Antibody Fv substitutions against an Alphaproteobacteria transposase-like protein

The target was a transposase-like protein from Alphaproteobacteria: MSKTTNKFSPEVRARAVRMVLDHQGEYSSRWAAVSSIAAKIGCTAQTLNEWVKKAEVDDGSRPGLPSDVAEKMKALKR

The starting Fv, with heavy (HC) and light (LC) chains each numbered sequentially, was: VH: EVQLVQSGAEVKKPGESLKISCQSSGYISAYIRLGWVRQMPGKGLEWMGIISLYKGDTRYSPSFQGQVTISADKSISTAYLQWSSLKASDTAMYYCVRVDPENGNAYIEYWGQGTLVTVSS VL: AIQLTQSPSSLSASVGDRVTITCRASQGIISHLAWYQQKPGKAPKLLIYDISKLQSGVPSRFSGSGSGTDFTLTISSLQPEDFATYYCQQYLMLPLTFGGGTKVEIK

All structures and outcomes here were computed, not measured, with each effect judged by comparing predicted interfaces.

1. LC Y91→F, in CDR-L3, scored level with the starting design, which was retained. The tyrosine had hydrogen-bonded to target S28 through its backbone, and phenylalanine did the same. Removing the ring hydroxyl probably mattered little because that group played no part in the bond.

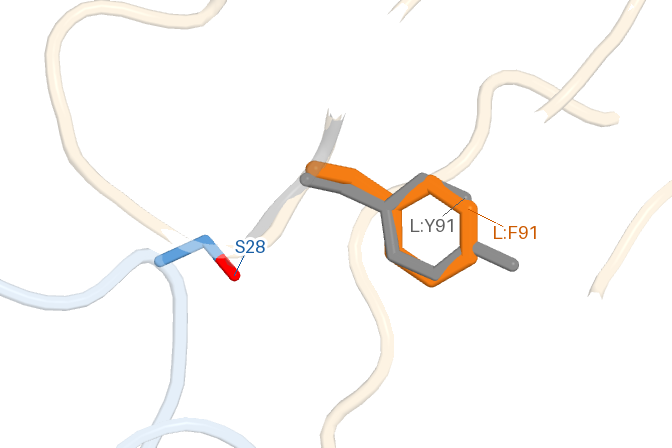
LC Y91→F beside target S28, with the old side chain in gray, the new one in orange and the target in blue. Throughout, dashed lines are the polar contacts of just the one model drawn; the text goes by what most predictions agree on, which may be fewer bonds.

2. LC L92→E/M93→G, also in CDR-L3, made a far poorer predicted binder than the starting design and was dropped. LC L92 had rested against target Y27 and A32 and formed a backbone-to-backbone hydrogen bond with target S28, while LC M93 lay against target E26 and Y27. The mutant could not be placed reliably on the target, so its contacts were unknown. Trading adjacent hydrophobic side chains for a charge and a flexible glycine plausibly undermined the loop's fit, but neither substitution could be blamed individually.

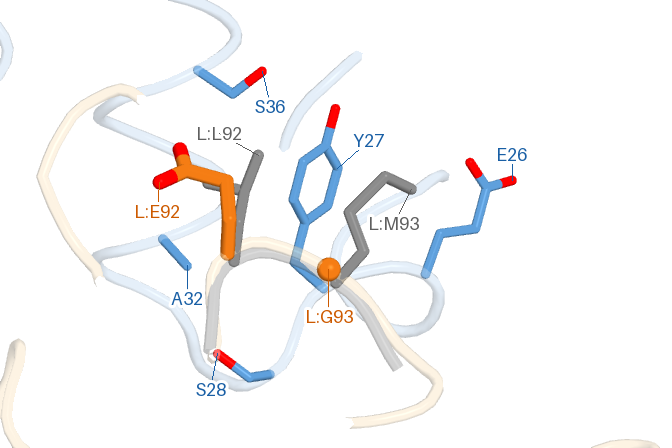
LC L92→E/M93→G with target E26, Y27, S28, A32 and S36.

3. With LC Y91→H/L92→F, predicted affinity hardly moved, and the starting design stayed in place. Both positions kept their backbone bonds to target S28, and LC F92 added another. Its larger ring still covered target Y27 and A32 and now reached S36. Elsewhere, LC H32 gained a hydrogen bond to target S35, while LC L94 lost its packing against target Y27. The gains and the loss may have offset each other.

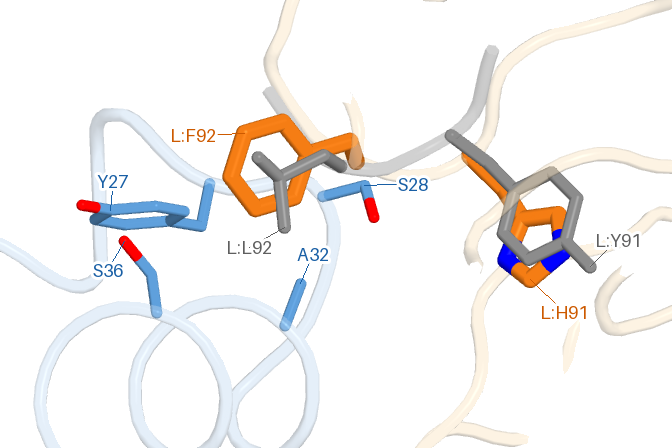
LC Y91→H/L92→F with target Y27, S28, A32 and S36.

4. The CDR-L3 mutant LC L94→S was predicted to bind worse than the starting design and was discarded. Leucine had made a main-chain hydrogen bond with target E26 and laid its side chain against target Y27 and S28. With serine, no dependable binding arrangement emerged. Serine has the same backbone groups to offer, so the likelier cause was the loss of nonpolar bulk against the target loop.

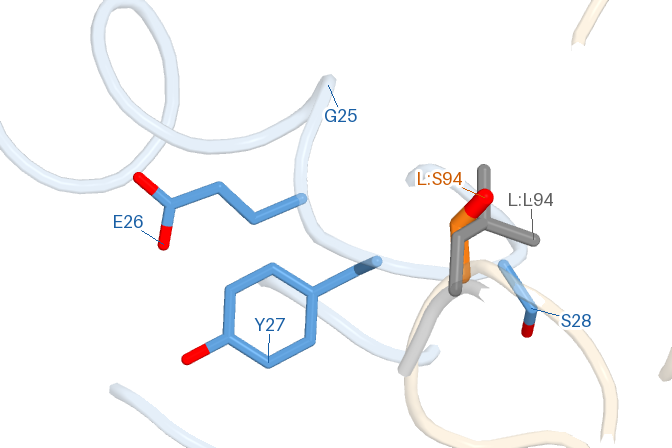
LC L94→S, laid onto the earlier design's pose, with target G25, E26, Y27 and S28.

5. LC L94→W raised predicted affinity over the starting design and became the best design so far. Tryptophan preserved the main-chain bond with target E26 and the packing against Y27 and S28. It also packed against target E26 and hydrogen-bonded to the backbone of target Y27. An indole offers both a broad surface and an NH donor, which suits an exposed stretch of peptide. Together with the serine result, this suggested that the position rewarded a large side chain able to cover the loop.

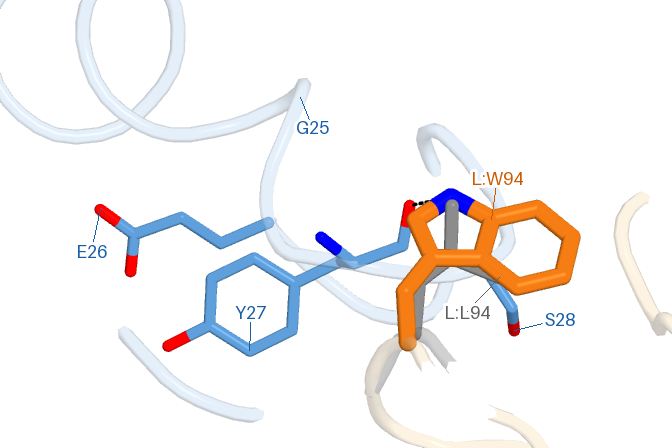
LC L94→W with target G25, E26, Y27 and S28.

6. LC Y91→R scored below the best design so far and was not kept. The backbone bond from this position to target S28 survived, but the Fv shifted on the target. HC N105 came to rest against target W31, and LC H32 formed a hydrogen bond to target S35. Meanwhile, LC W94 lost its packing against target Y27 and S28 and its bond to the Y27 backbone. The long, charged arginine thus seemed to act indirectly, through a new orientation whose added contacts did not repay what the tryptophan gave up.

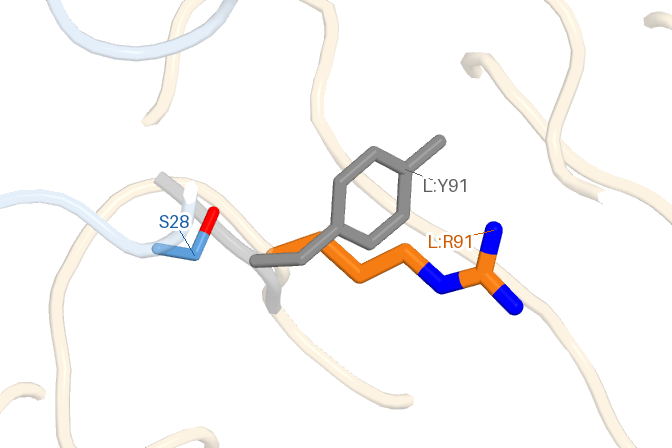
LC Y91→R near target S28, with the old binder laid onto the new pose.

7. After HC R33→F, in CDR-H1, predicted affinity fell, so the arginine stayed. It had hydrogen-bonded to the backbone of target S28, whereas phenylalanine, whose side chain has no donor, found no lasting contact. LC M93 also lost its packing against target E26. The cost could have come from the missing bond, from fitting in a rigid ring, or from the change in CDR-L3.

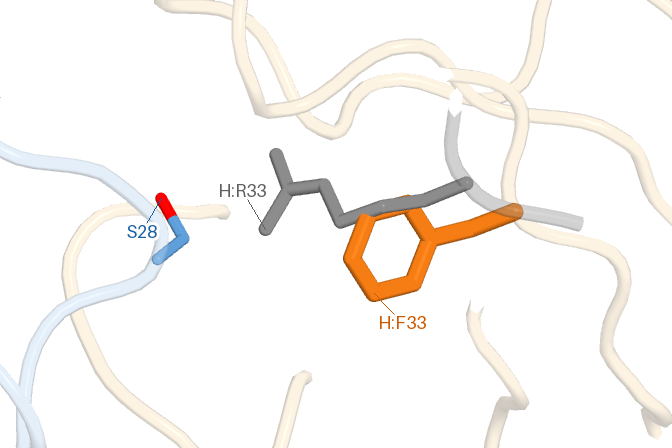
HC R33→F with target S28.

8. HC R59→L, in CDR-H2, left predicted binding about the same and was not adopted. Arginine had donated a hydrogen bond to the backbone of target G25, and leucine made no persistent contact in its place. That bond appeared dispensable, perhaps because water can satisfy an exposed backbone carbonyl about as well.

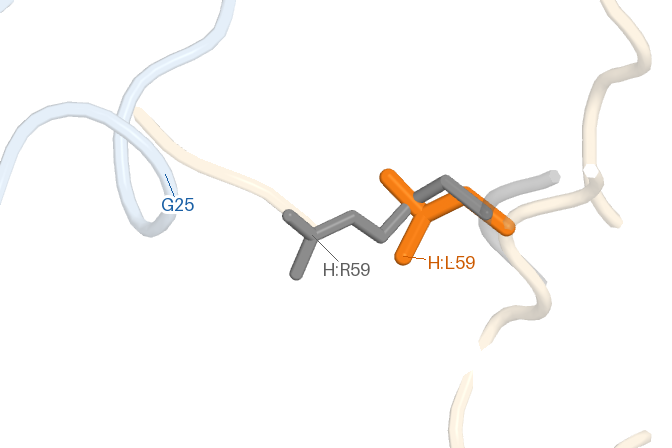
HC R59→L with target G25.

9. HC R33→S/G104→D, spanning CDR-H1 and CDR-H3, scored on a par with the best design so far and did not replace it. Serine lost the arginine's bond to the target S28 backbone. Aspartate lost the glycine's backbone bond to target S29 and only grazed target W31. Unless the substitutions compensated for each other, neither bond was essential. The missing hydrogen bond alone was therefore a doubtful explanation for the earlier HC R33→F result.

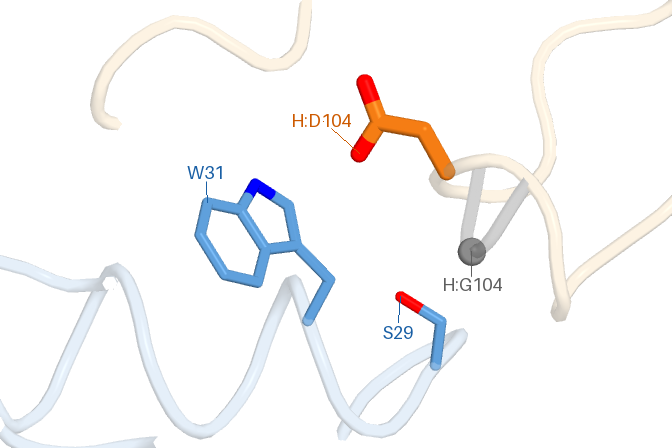
HC G104→D with target S29 and W31.

10. LC L92→V gave a poorer predicted binder, and leucine was retained. Valine kept the main-chain bond with target S28 and even added a further backbone bond to it, but no longer packed against target Y27 or A32. Being shorter and branched close to the backbone, it probably could not reach that nonpolar patch. This agreed with mutant 3, where phenylalanine did reach the patch and predicted affinity held.

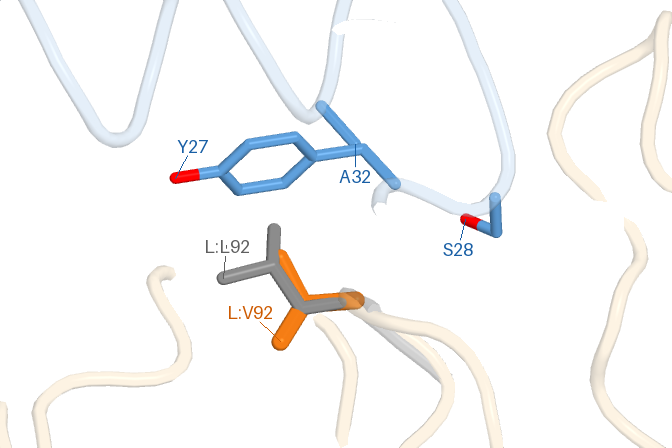
LC L92→V with target Y27, S28 and A32, the old binder laid onto the new pose.

11. HC Y31→G/LC H32→F, in CDR-H1 and CDR-L1, was predicted to bind better than the best design so far, and both substitutions were carried forward. HC position 31 had no stable contact with the target before or after. LC H32 had touched only target A32, whereas phenylalanine spread across W31, A32 and S35 on the target helix. A more hydrophobic ring suits a surface built from tryptophan and alanine, which offered a plausible explanation. Neither substitution was tested alone, however, and an indirect effect of the glycine remained possible.

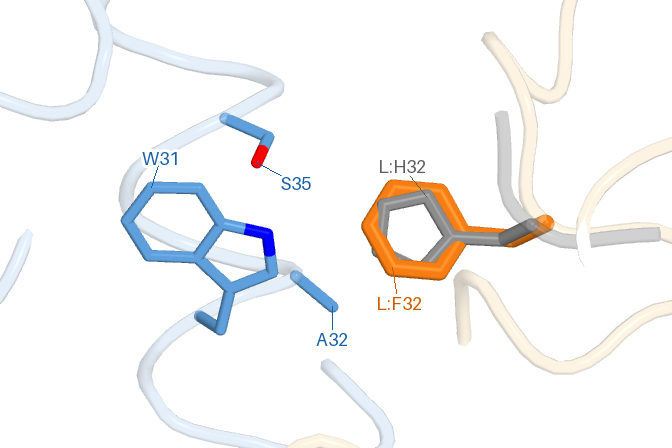
LC H32→F with target W31, A32 and S35.

12. LC F32→Q/L92→N scored far below the best design so far and was rejected. Glutamine held on to target A32 but lost W31 and S35. Asparagine kept the packing against target Y27 and the main-chain bond with S28, and it gained a hydrogen bond to target S36 while losing contact with A32. Polar amides apparently made poor replacements for nonpolar cover on this helix, even with a new bond, although the share due to each substitution was unknown.

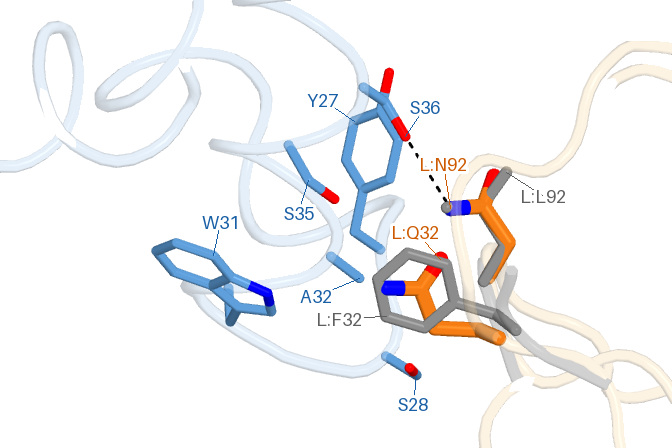
LC F32→Q/L92→N with target Y27, S28, W31, A32, S35 and S36.

13. For LC I51→T, in CDR-L2, predicted affinity was essentially unchanged, and isoleucine stayed. Neither residue made a sustained contact with the target, consistent with a position where a smaller, more polar side chain had little bearing on the interface.

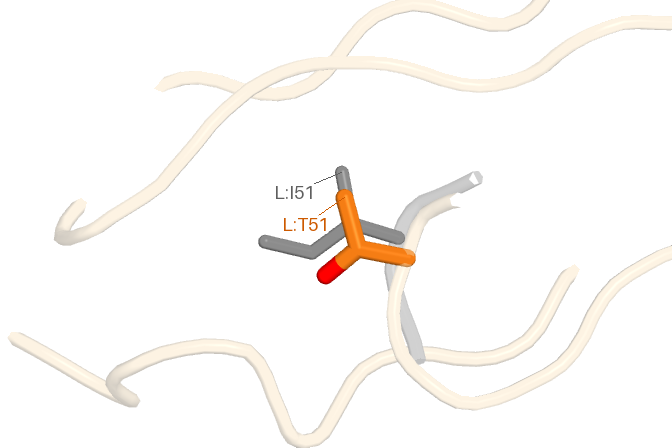
LC I51→T, with no target residue near enough to be drawn.

14. HC V99→T, in CDR-H3, scored above the best design so far and took its place. Neither valine nor the similarly shaped, hydroxyl-bearing threonine engaged the target steadily. Elsewhere, HC R33 regained its hydrogen bond to the target S28 backbone, which had lapsed in the preceding best design. Threonine may have helped position the neighboring loops, but the contacts did not fully explain the gain, since that bond had seemed dispensable in mutant 9.

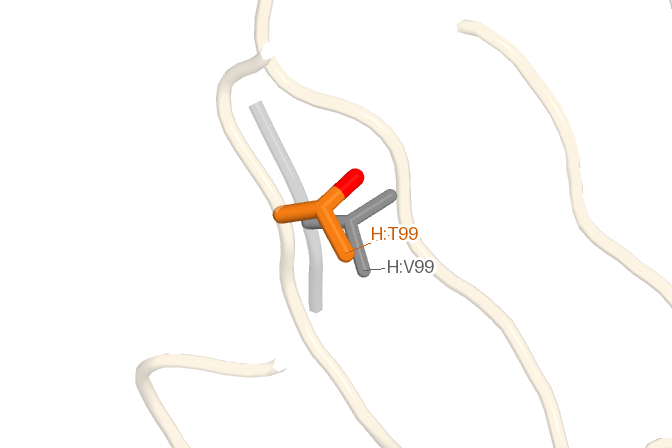
HC V99→T, with no target residue within drawing range.

15. LC Y91→T was predicted to bind about as well as the best design so far and was not carried forward. Threonine kept the backbone bond to target S28, as every residue tried here had done. Additional backbone bonds appeared from HC G104 to target S29 and from LC L92 to target S28, showing again that extra hydrogen bonds did not necessarily raise predicted affinity.

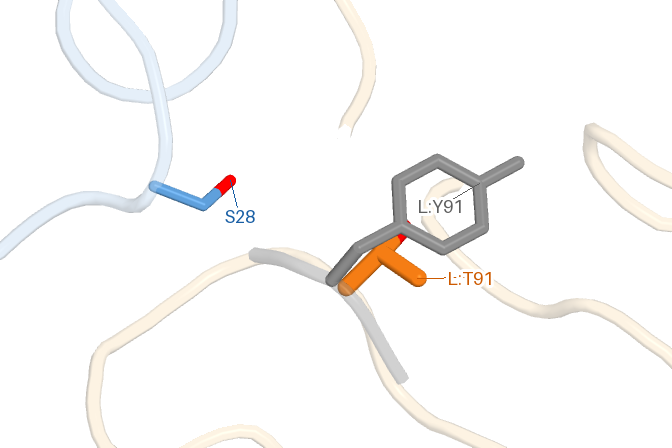
LC Y91→T with target S28.

The best design overall was mutant 14, which carried HC Y31→G/V99→T and LC H32→F/L94→W. It was a far better predicted binder than the starting Fv, and its interface was modelled with confidence.

Its sequence was: VH: EVQLVQSGAEVKKPGESLKISCQSSGYISAGIRLGWVRQMPGKGLEWMGIISLYKGDTRYSPSFQGQVTISADKSISTAYLQWSSLKASDTAMYYCVRTDPENGNAYIEYWGQGTLVTVSS VL: AIQLTQSPSSLSASVGDRVTITCRASQGIISFLAWYQQKPGKAPKLLIYDISKLQSGVPSRFSGSGSGTDFTLTISSLQPEDFATYYCQQYLMWPLTFGGGTKVEIK

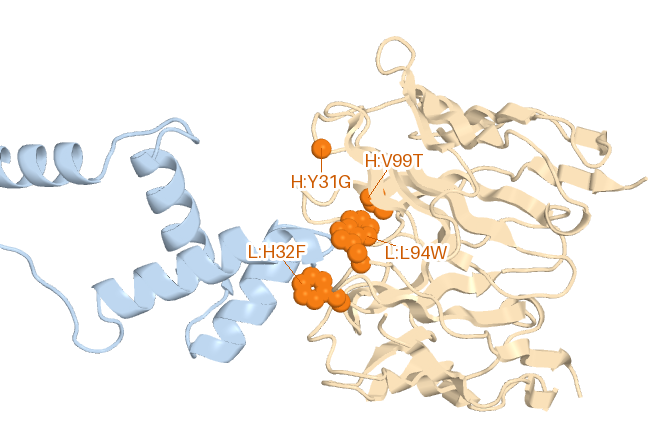
The whole final complex, with the target in pale blue, the binder in pale orange and the side chains that differ from the start as orange spheres.

Taken together, the predictions favored a binder that covered target E26, Y27 and S28, along with the helix face at W31, A32, S35 and S36, using large hydrophobic LC side chains. They preferred tryptophan at LC 94, which combined packing with a bond to the target backbone. LC 92 called for a nonpolar residue long enough to reach target Y27 and A32, such as leucine or possibly phenylalanine. Phenylalanine suited LC 32, though that evidence came only from paired substitutions. LC I30 against target S35 and S36, and LC M93 against target E26 and Y27, completed the surface, but neither was varied alone.

LC 91 bonded through its backbone and accepted several uncharged side chains. On the HC, the predictions favored threonine at 99 and were indifferent to replacing R59 with leucine, while the contribution of G31 stayed unresolved. The choices they argued against were serine at LC 94, valine at LC 92, arginine at LC 91, phenylalanine at HC 33 and, most strongly, paired substitutions that stripped hydrophobic side chains from LC 92 and either LC 32 or LC 93.